The target is the UPF0434 protein MBELCI_0233 from Alphaproteobacteria.

Target sequence: MTDDPNLPGDLPPPPVPPVDPIPDPGPDPRAGRAAFDRRMLEALVCPQTQGPLTYDAERQELVSRAANLAYPIRGGIPVMLADEARALE

Starting nanobody, numbered sequentially along the chain: QVQLVESGGGLVQAGGSLRLSCVVSGSSFDSMFMGWYRQAPGKQRELVAAIIFGEMKFYVDSVKGRFTISKDNAKKTVYLQMNSLKPEDTADYFCNLAATLYSDDEVWGQGTQVTVSS

This is the structural model for those sequences.
Amino acid sequence: MTDDPNLPGDLPPPPVPPVDPIPDPGPDPRAGRAAFDRRMLEALVCPQTQGPLTYDAERQELVSRAANLAYPIRGGIPVMLADEARALE
Amino acid sequence: QVQLVESGGGLVQAGGSLRLSCVVSGSSFDSMFMGWYRQAPGKQRELVAAIIFGEMKFYVDSVKGRFTISKDNAKKTVYLQMNSLKPEDTADYFCNLAATLYSDDEVWGQGTQVTVSS
């Protein structure tokens, strides 16, 4: 389970298609809520800059270019502490 | 760009097993989220299992102990091993991947039908 950092400001509707392969029976957004767990993940932002993070699968890191830091992911859990982060370059 | 091709669905008797495959093609397999969803007729699509950050696994309660999600990085493939299948597992199964945290790059497959007969 990842931590729940603040999301960036107003976002456009999720990129999940508003119409999945099922018919949309009305104003039920559940067909487009493929990101239920993804809303938790979308809340992840750099704790120093509040900016976006880039996933580096090979290094198992969440990279904040604005902070010049890469936060480690251990066992699938991000460790978003500056003391644990790798300085870029 | 990324494309997903699901396979492995079919007709199986209750108690049987199937293994679904989701082959990822394109320039990158490095996905933050790799998930299997299912949708039965007249029901909403539900998340069944996921791999998050390449290691953390999630299962919906109804499949815990029966289904196993896994991946093979060399083959760029996500699997769903489905054991002890029940008629209520009958659904279209869809693979979903997203490379980033923010959902604007997710990709869906076309789905593969699983039918479990009693």

All structures and binding effects described here come from prediction, and none has been measured.

What does p.Phe58Glu do in the binder's CDR2, where the phenylalanine has no steady contact with the target?

Prediction: The design outperforms the starting nanobody in silico and becomes the parent. The pose shifts, but Glu58 finds no lasting partner either, so contacts do not explain the gain.

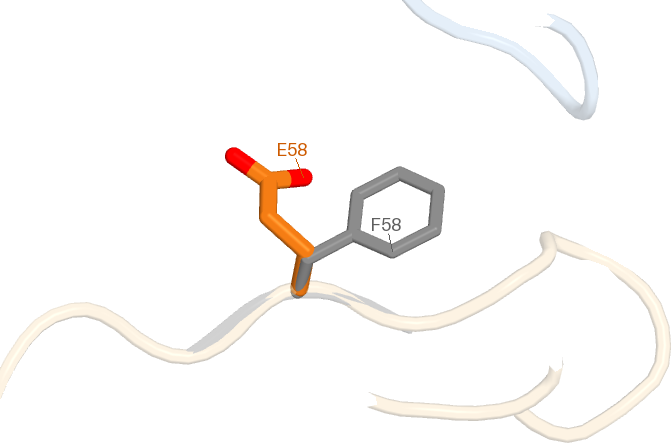
The p.Phe58Glu swap, with the old side chain gray and the new one orange; target residues, blue in close-ups, are too distant to appear. Only one of the repeated predictions is pictured each time, with dashes for its possible hydrogen bonds; only those that persist from model to model count as bonds in the text.

Binder Phe53, also in CDR2, rests against target Tyr55, Leu62, Ile73, Gly76 and Pro78 and makes a backbone hydrogen bond to Tyr55. How does p.Phe53Trp fare?

Prediction: The swap is predicted to be very damaging. Trp53 reaches target Leu41 and Leu44 and adds a backbone hydrogen bond to Gln60, but loses Leu62. The larger ring may fit this hydrophobic pocket poorly despite its new contacts.

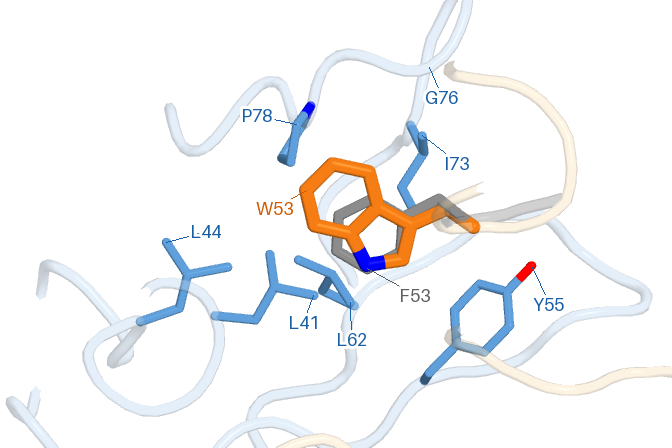
The p.Phe53Trp swap among target Leu41, Leu44, Tyr55, Leu62, Ile73 and Pro78.

What if p.Phe53Asn puts a small polar side chain in the pocket that phenylalanine occupies?

Prediction: This design badly underperforms the parent in silico, and no reliable binding pose emerges. An amide probably cannot replace the ring's broad nonpolar surface.

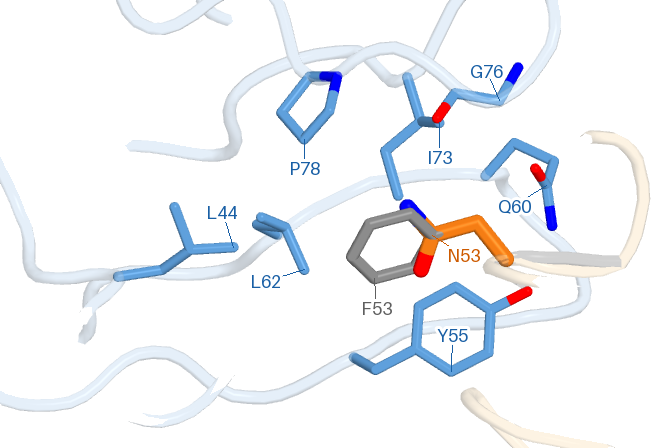
The p.Phe53Asn swap, overlaid on the parent's pose near target Tyr55, Leu62, Ile73 and Pro78.

Binder Phe33 in CDR1 lies against target Arg38, while Gly54 in CDR2 grazes target Tyr55. What follows from p.Phe33Thr + p.Gly54Tyr?

Prediction: The pair is predicted to be severely harmful, leaving the binder's placement uncertain. Losing the ring beside Arg38 or crowding the glycine's space could be responsible, but the swaps are not tested separately.

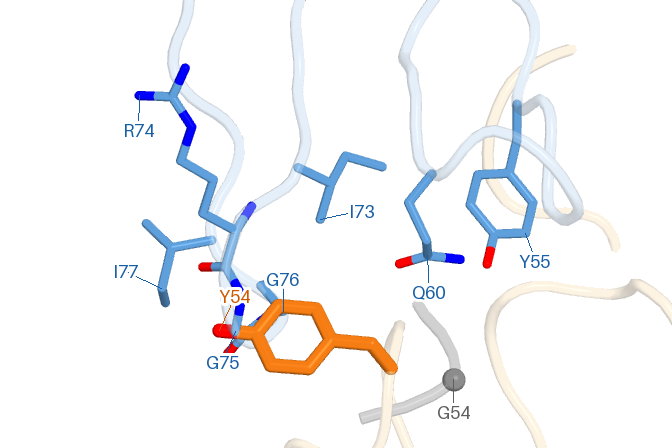
The p.Gly54Tyr swap, overlaid on the parent's pose near target Tyr55, Gln60 and Ile73 to Ile77.

How about p.Phe53Leu + p.Glu55His, which changes the pocket residue and a CDR2 glutamate that touches target Gly75?

Prediction: In silico, the design underperforms by a wide margin. With no dependable pose, there are no new contacts to read, and the loss cannot be divided between the swaps.

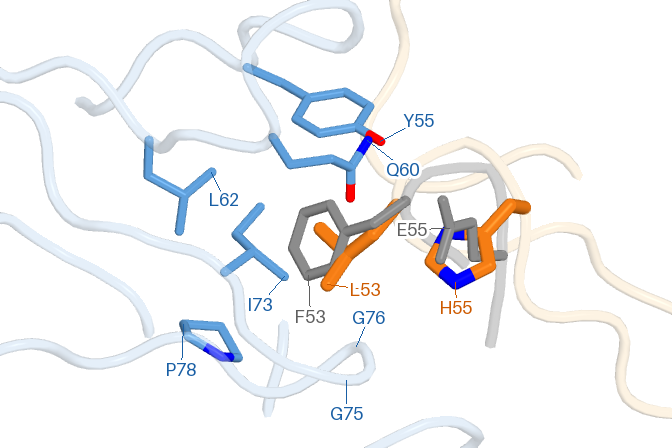
The p.Phe53Leu + p.Glu55His swaps with target Tyr55, Leu62, Ile73, Gly75 and Pro78.

Binder Ser31 in CDR1 only brushes target Tyr55. Does p.Ser31Thr make a difference?

Prediction: The swap is predicted to be harmless but no improvement, so the parent stays. Thr31 makes the same faint contact, suggesting its extra methyl group has little to do.

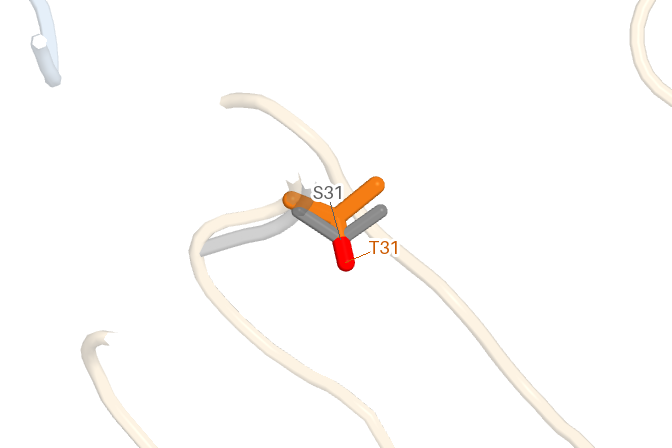
The p.Ser31Thr swap, with no target residue near enough to draw.

Next door, binder Asp30 sits against target Ala57. What happens when p.Asp30Glu lengthens it while keeping the charge?

Prediction: The change is predicted to be tolerated, without a gain, and is not kept. The pose moves and Glu30 only skims Ala57, so close packing here seems dispensable.

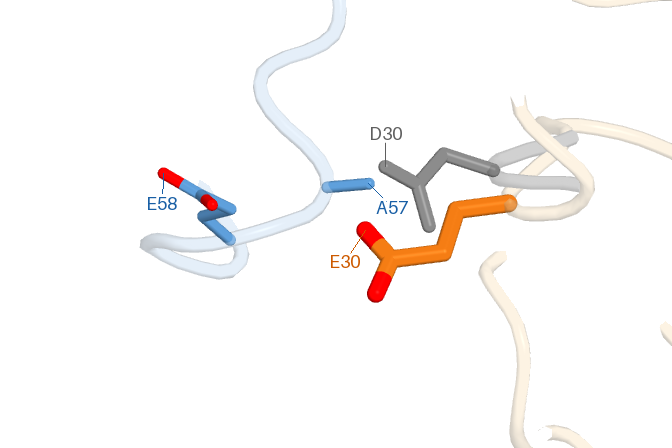
The p.Asp30Glu swap beside target Ala57 and Glu58.

In CDR3, binder Tyr102 presses on target Glu42 and Pro52 and hydrogen-bonds to the backbone of Leu44 and Leu53. What is the effect of p.Tyr102Gly?

Prediction: Removing the side chain is predicted to be harmful. In a shifted pose, Gly102 offers only a backbone hydrogen bond to target Arg38. Binder Leu101 gains target Leu41, but binder Ser103 loses its bond to Glu42. Tyrosine probably suits this site because it combines a ring for packing with a hydroxyl for hydrogen bonding.

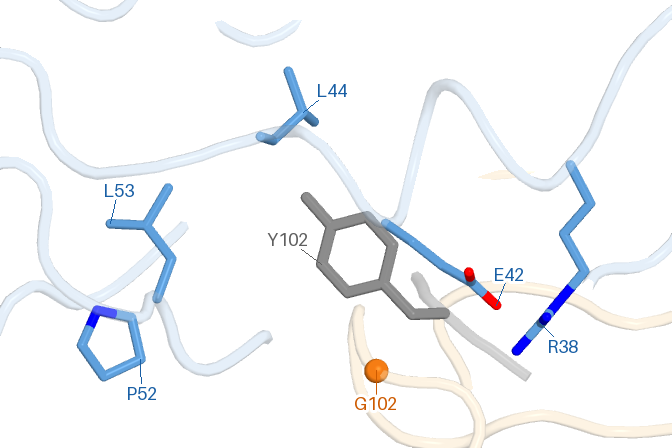
The p.Tyr102Gly swap with target Arg38, Glu42, Leu44, Pro52 and Leu53.

Where does p.Ser31Asp + p.Phe53Leu lead, changing both the serine at the edge of target Tyr55 and the ring in the pocket?

Prediction: The combination is predicted to be highly damaging and yields no trustworthy pose. Leu53 is a suspect, since it also appears in the earlier pairing with His55, but neither design isolates it.

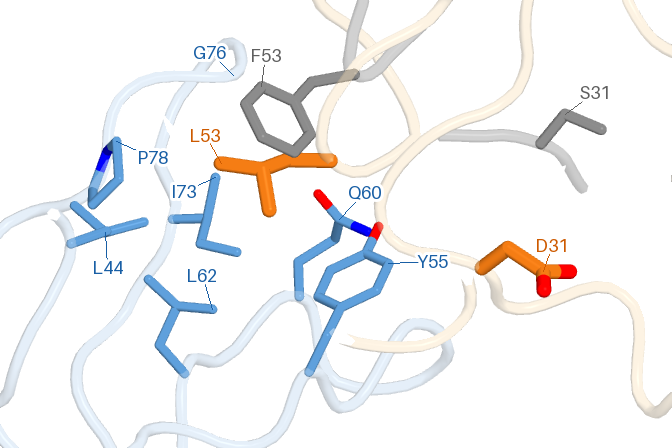
The p.Ser31Asp + p.Phe53Leu swaps with target Leu44, Tyr55, Leu62, Ile73 and Pro78.

Binder Leu101 in CDR3 nestles against target Leu44 and Leu53. How does p.Leu101Phe compare?

Prediction: It underperforms the parent in silico. Phe101 keeps those contacts and adds target Leu41 and Leu62, while binder Ser103 loses its hydrogen bond to target Glu42. The bulkier ring may disturb the loop's fit, even as it touches more of the target.

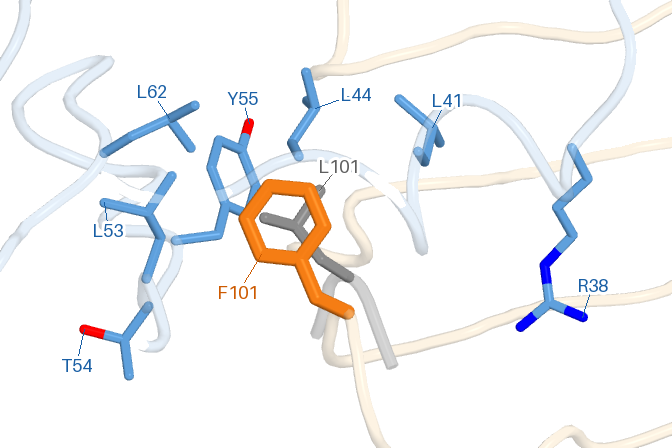
The p.Leu101Phe swap among target Leu41, Leu44, Leu53 and Leu62.

Binder Asp30 contacts target Ala57, and Met56 in CDR2 contacts target Gly76. What does p.Asp30Ile + p.Met56Arg bring?

Prediction: Together the swaps are predicted to be advantageous, and both join Glu58 in the new parent. The pose shifts, with Ile30 barely reaching Ala57 and Arg56 still on Gly76. A more positive binder might suit this acidic target, but the contacts give no clear explanation and neither swap can be credited alone.

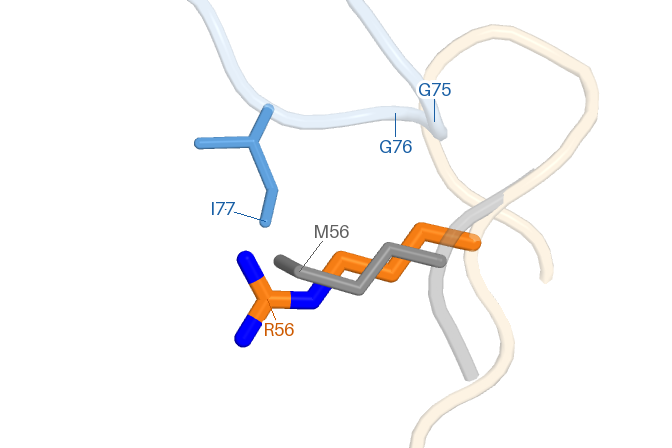
The p.Met56Arg swap beside target Gly75, Gly76 and Ile77.

In this parent, binder Phe53 touches target Leu41 as well as its earlier pocket partners. What does p.Phe53Leu do by itself?

Prediction: A large in silico loss leaves it far behind the parent. The pose shifts, and Leu53 keeps the backbone bond to target Tyr55 but misses Leu41 and Leu62. Together with the tryptophan and asparagine results, this suggests that the pocket needs phenylalanine's shape as well as its hydrophobicity.

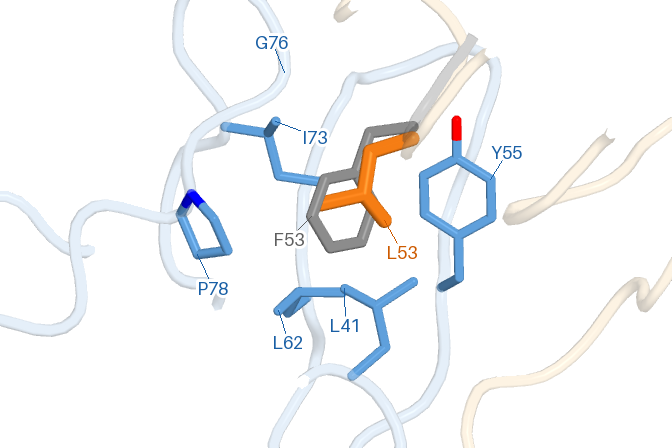
The p.Phe53Leu swap among target Leu41, Tyr55, Leu62, Ile73 and Pro78.

Binder Glu58 now lies against target Phe36. What comes of restoring the original residue with p.Glu58Phe?

Prediction: The reversal is predicted to be harmful. Phe58 does not take over the Phe36 contact and only grazes target Ala35. Glutamate is thus favored in both backgrounds, perhaps because a polar side chain better suits a partly exposed position.

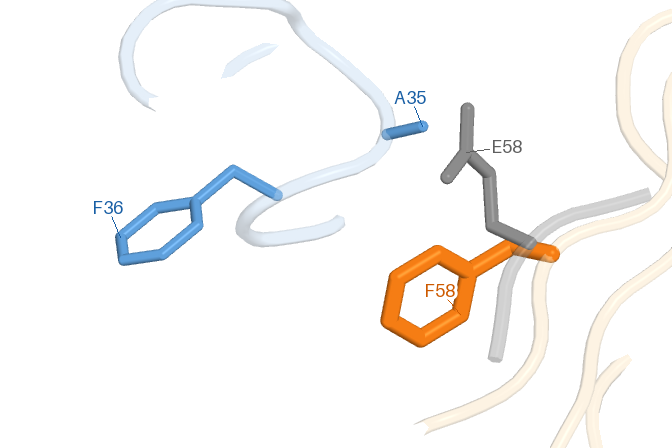
The p.Glu58Phe swap near target Ala35 and Phe36.

Binder Met32 in CDR1 leans on target Leu41 and Tyr55. How does the interface respond to p.Met32Pro?

Prediction: Proline is predicted to be helpful, and this design becomes the parent. Pro32 keeps only Tyr55, but in the shifted pose binder Phe33 gains target Leu41 and binder Phe53 gains target Leu44. Binder Ser103 trades its bond to target Glu42 for a backbone bond to Arg38, and binder Glu106 loses its salt bridge to Arg38. The compact, rigid proline may let the aromatic residues settle more closely.

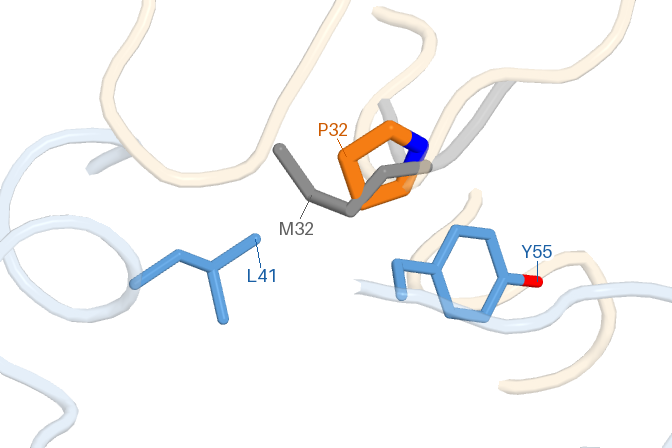
The p.Met32Pro swap beside target Leu41 and Tyr55.

Binder Leu101 currently rests on target Leu53. What happens when p.Leu101Glu introduces a charge there?

Prediction: The swap is predicted to be strongly damaging. Glu101 holds no steady contact and the pose moves. Binder Tyr102 loses target Glu42 and Leu44, and Ser103 loses its bond to target Arg38, although the Glu106 salt bridge returns. Given the phenylalanine result too, this site appears to prefer a medium-sized nonpolar residue.

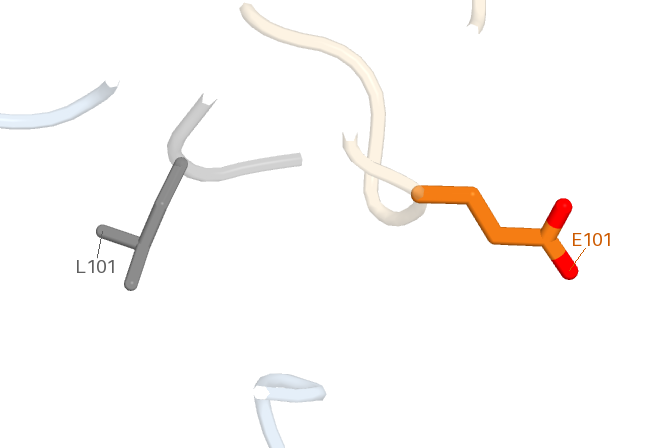
The p.Leu101Glu swap, with no target residue close enough to show.

Binder Ser31 still just brushes target Tyr55, and Phe53 now spans the pocket from Leu44 to Pro78. How does p.Ser31Lys + p.Phe53Leu turn out?

Prediction: The design underperforms in silico and is dropped. Lys31 remains marginal, and Leu53 misses target Leu44 and Leu62. Elsewhere, binder Gly54 and Glu55 gain hydrogen bonds to target Tyr55 and Gly75, respectively. The loss is milder than in other Leu53 designs, but the parent differs too, so lysine cannot be given the credit.

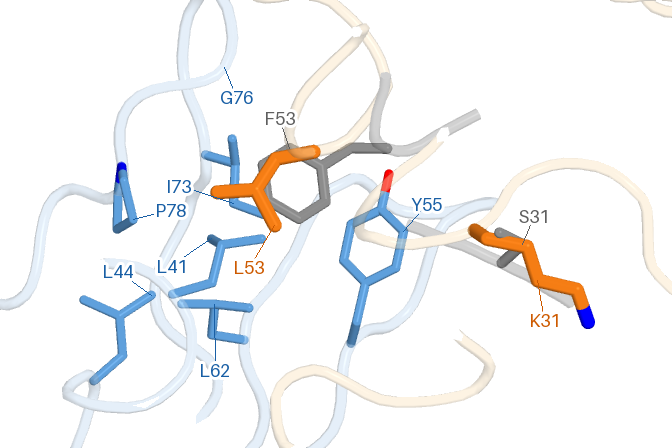
The p.Ser31Lys + p.Phe53Leu swaps with target Leu41, Leu44, Tyr55, Leu62 and Ile73.

Binder Ala98 in CDR3 makes only glancing contact with target Arg38. What does p.Ala98Leu change?

Prediction: Leucine is predicted to be tolerated, with no advantage, so the parent stands. Leu98 lies against Arg38 and binder Glu106 regains its salt bridge, while binder Ile52 loses target Leu41 and Ser103 loses its bond to Arg38. These changes may roughly cancel.

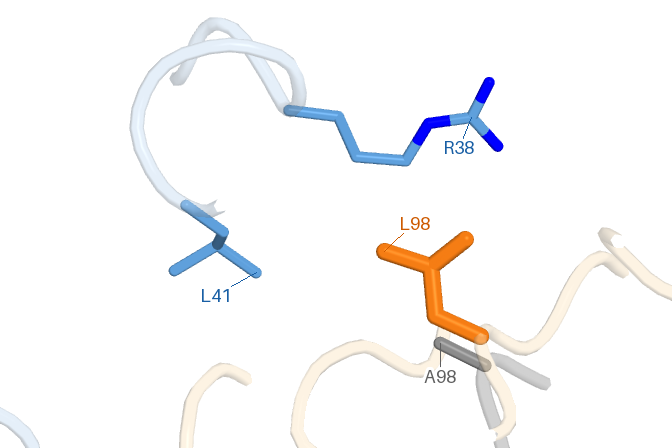
The p.Ala98Leu swap beside target Arg38 and Leu41.

The best design overall carries p.Asp30Ile + p.Met32Pro + p.Met56Arg + p.Phe58Glu. It far outperforms the starting nanobody in silico, and its interface is modelled with confidence.

Final sequence: QVQLVESGGGLVQAGGSLRLSCVVSGSSFISPFMGWYRQAPGKQRELVAAIIFGERKEYVDSVKGRFTISKDNAKKTVYLQMNSLKPEDTADYFCNLAATLYSDDEVWGQGTQVTVSS

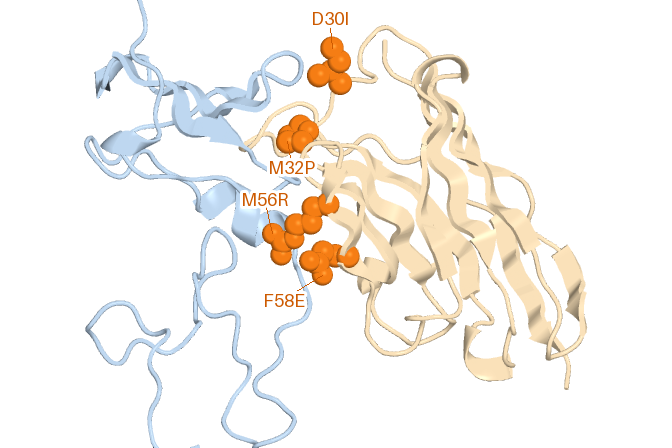
The final complex, with the target pale blue, the binder pale orange and the changed side chains as orange spheres.

Above all, the predictions favor phenylalanine at binder position 53, in the pocket formed by target Leu41, Leu44, Tyr55, Leu62, Ile73, Gly76 and Pro78. In CDR3, they favor Leu101 against target Leu53, and Tyr102 packing on target Glu42 and Pro52 while hydrogen-bonding to the backbone of Leu44 and Leu53. Binder Phe33 and Ile52 add nonpolar contact with target Phe36 and Leu41, and binder Asn96 and Ser103 hydrogen-bond to target Arg38, though none of these is tested alone.

Around that core, the predictions prefer a compact proline at binder position 32, glutamate over phenylalanine at 58, and Ile30 with Arg56 as a pair, while positions 31 and 98 show some latitude. They argue against larger, smaller or polar replacements for Phe53, bulk or negative charge at 101, removing the Tyr102 side chain, and combining Thr33 with Tyr54. A close fit on the target's hydrophobic patch appears to matter more than extra contacts.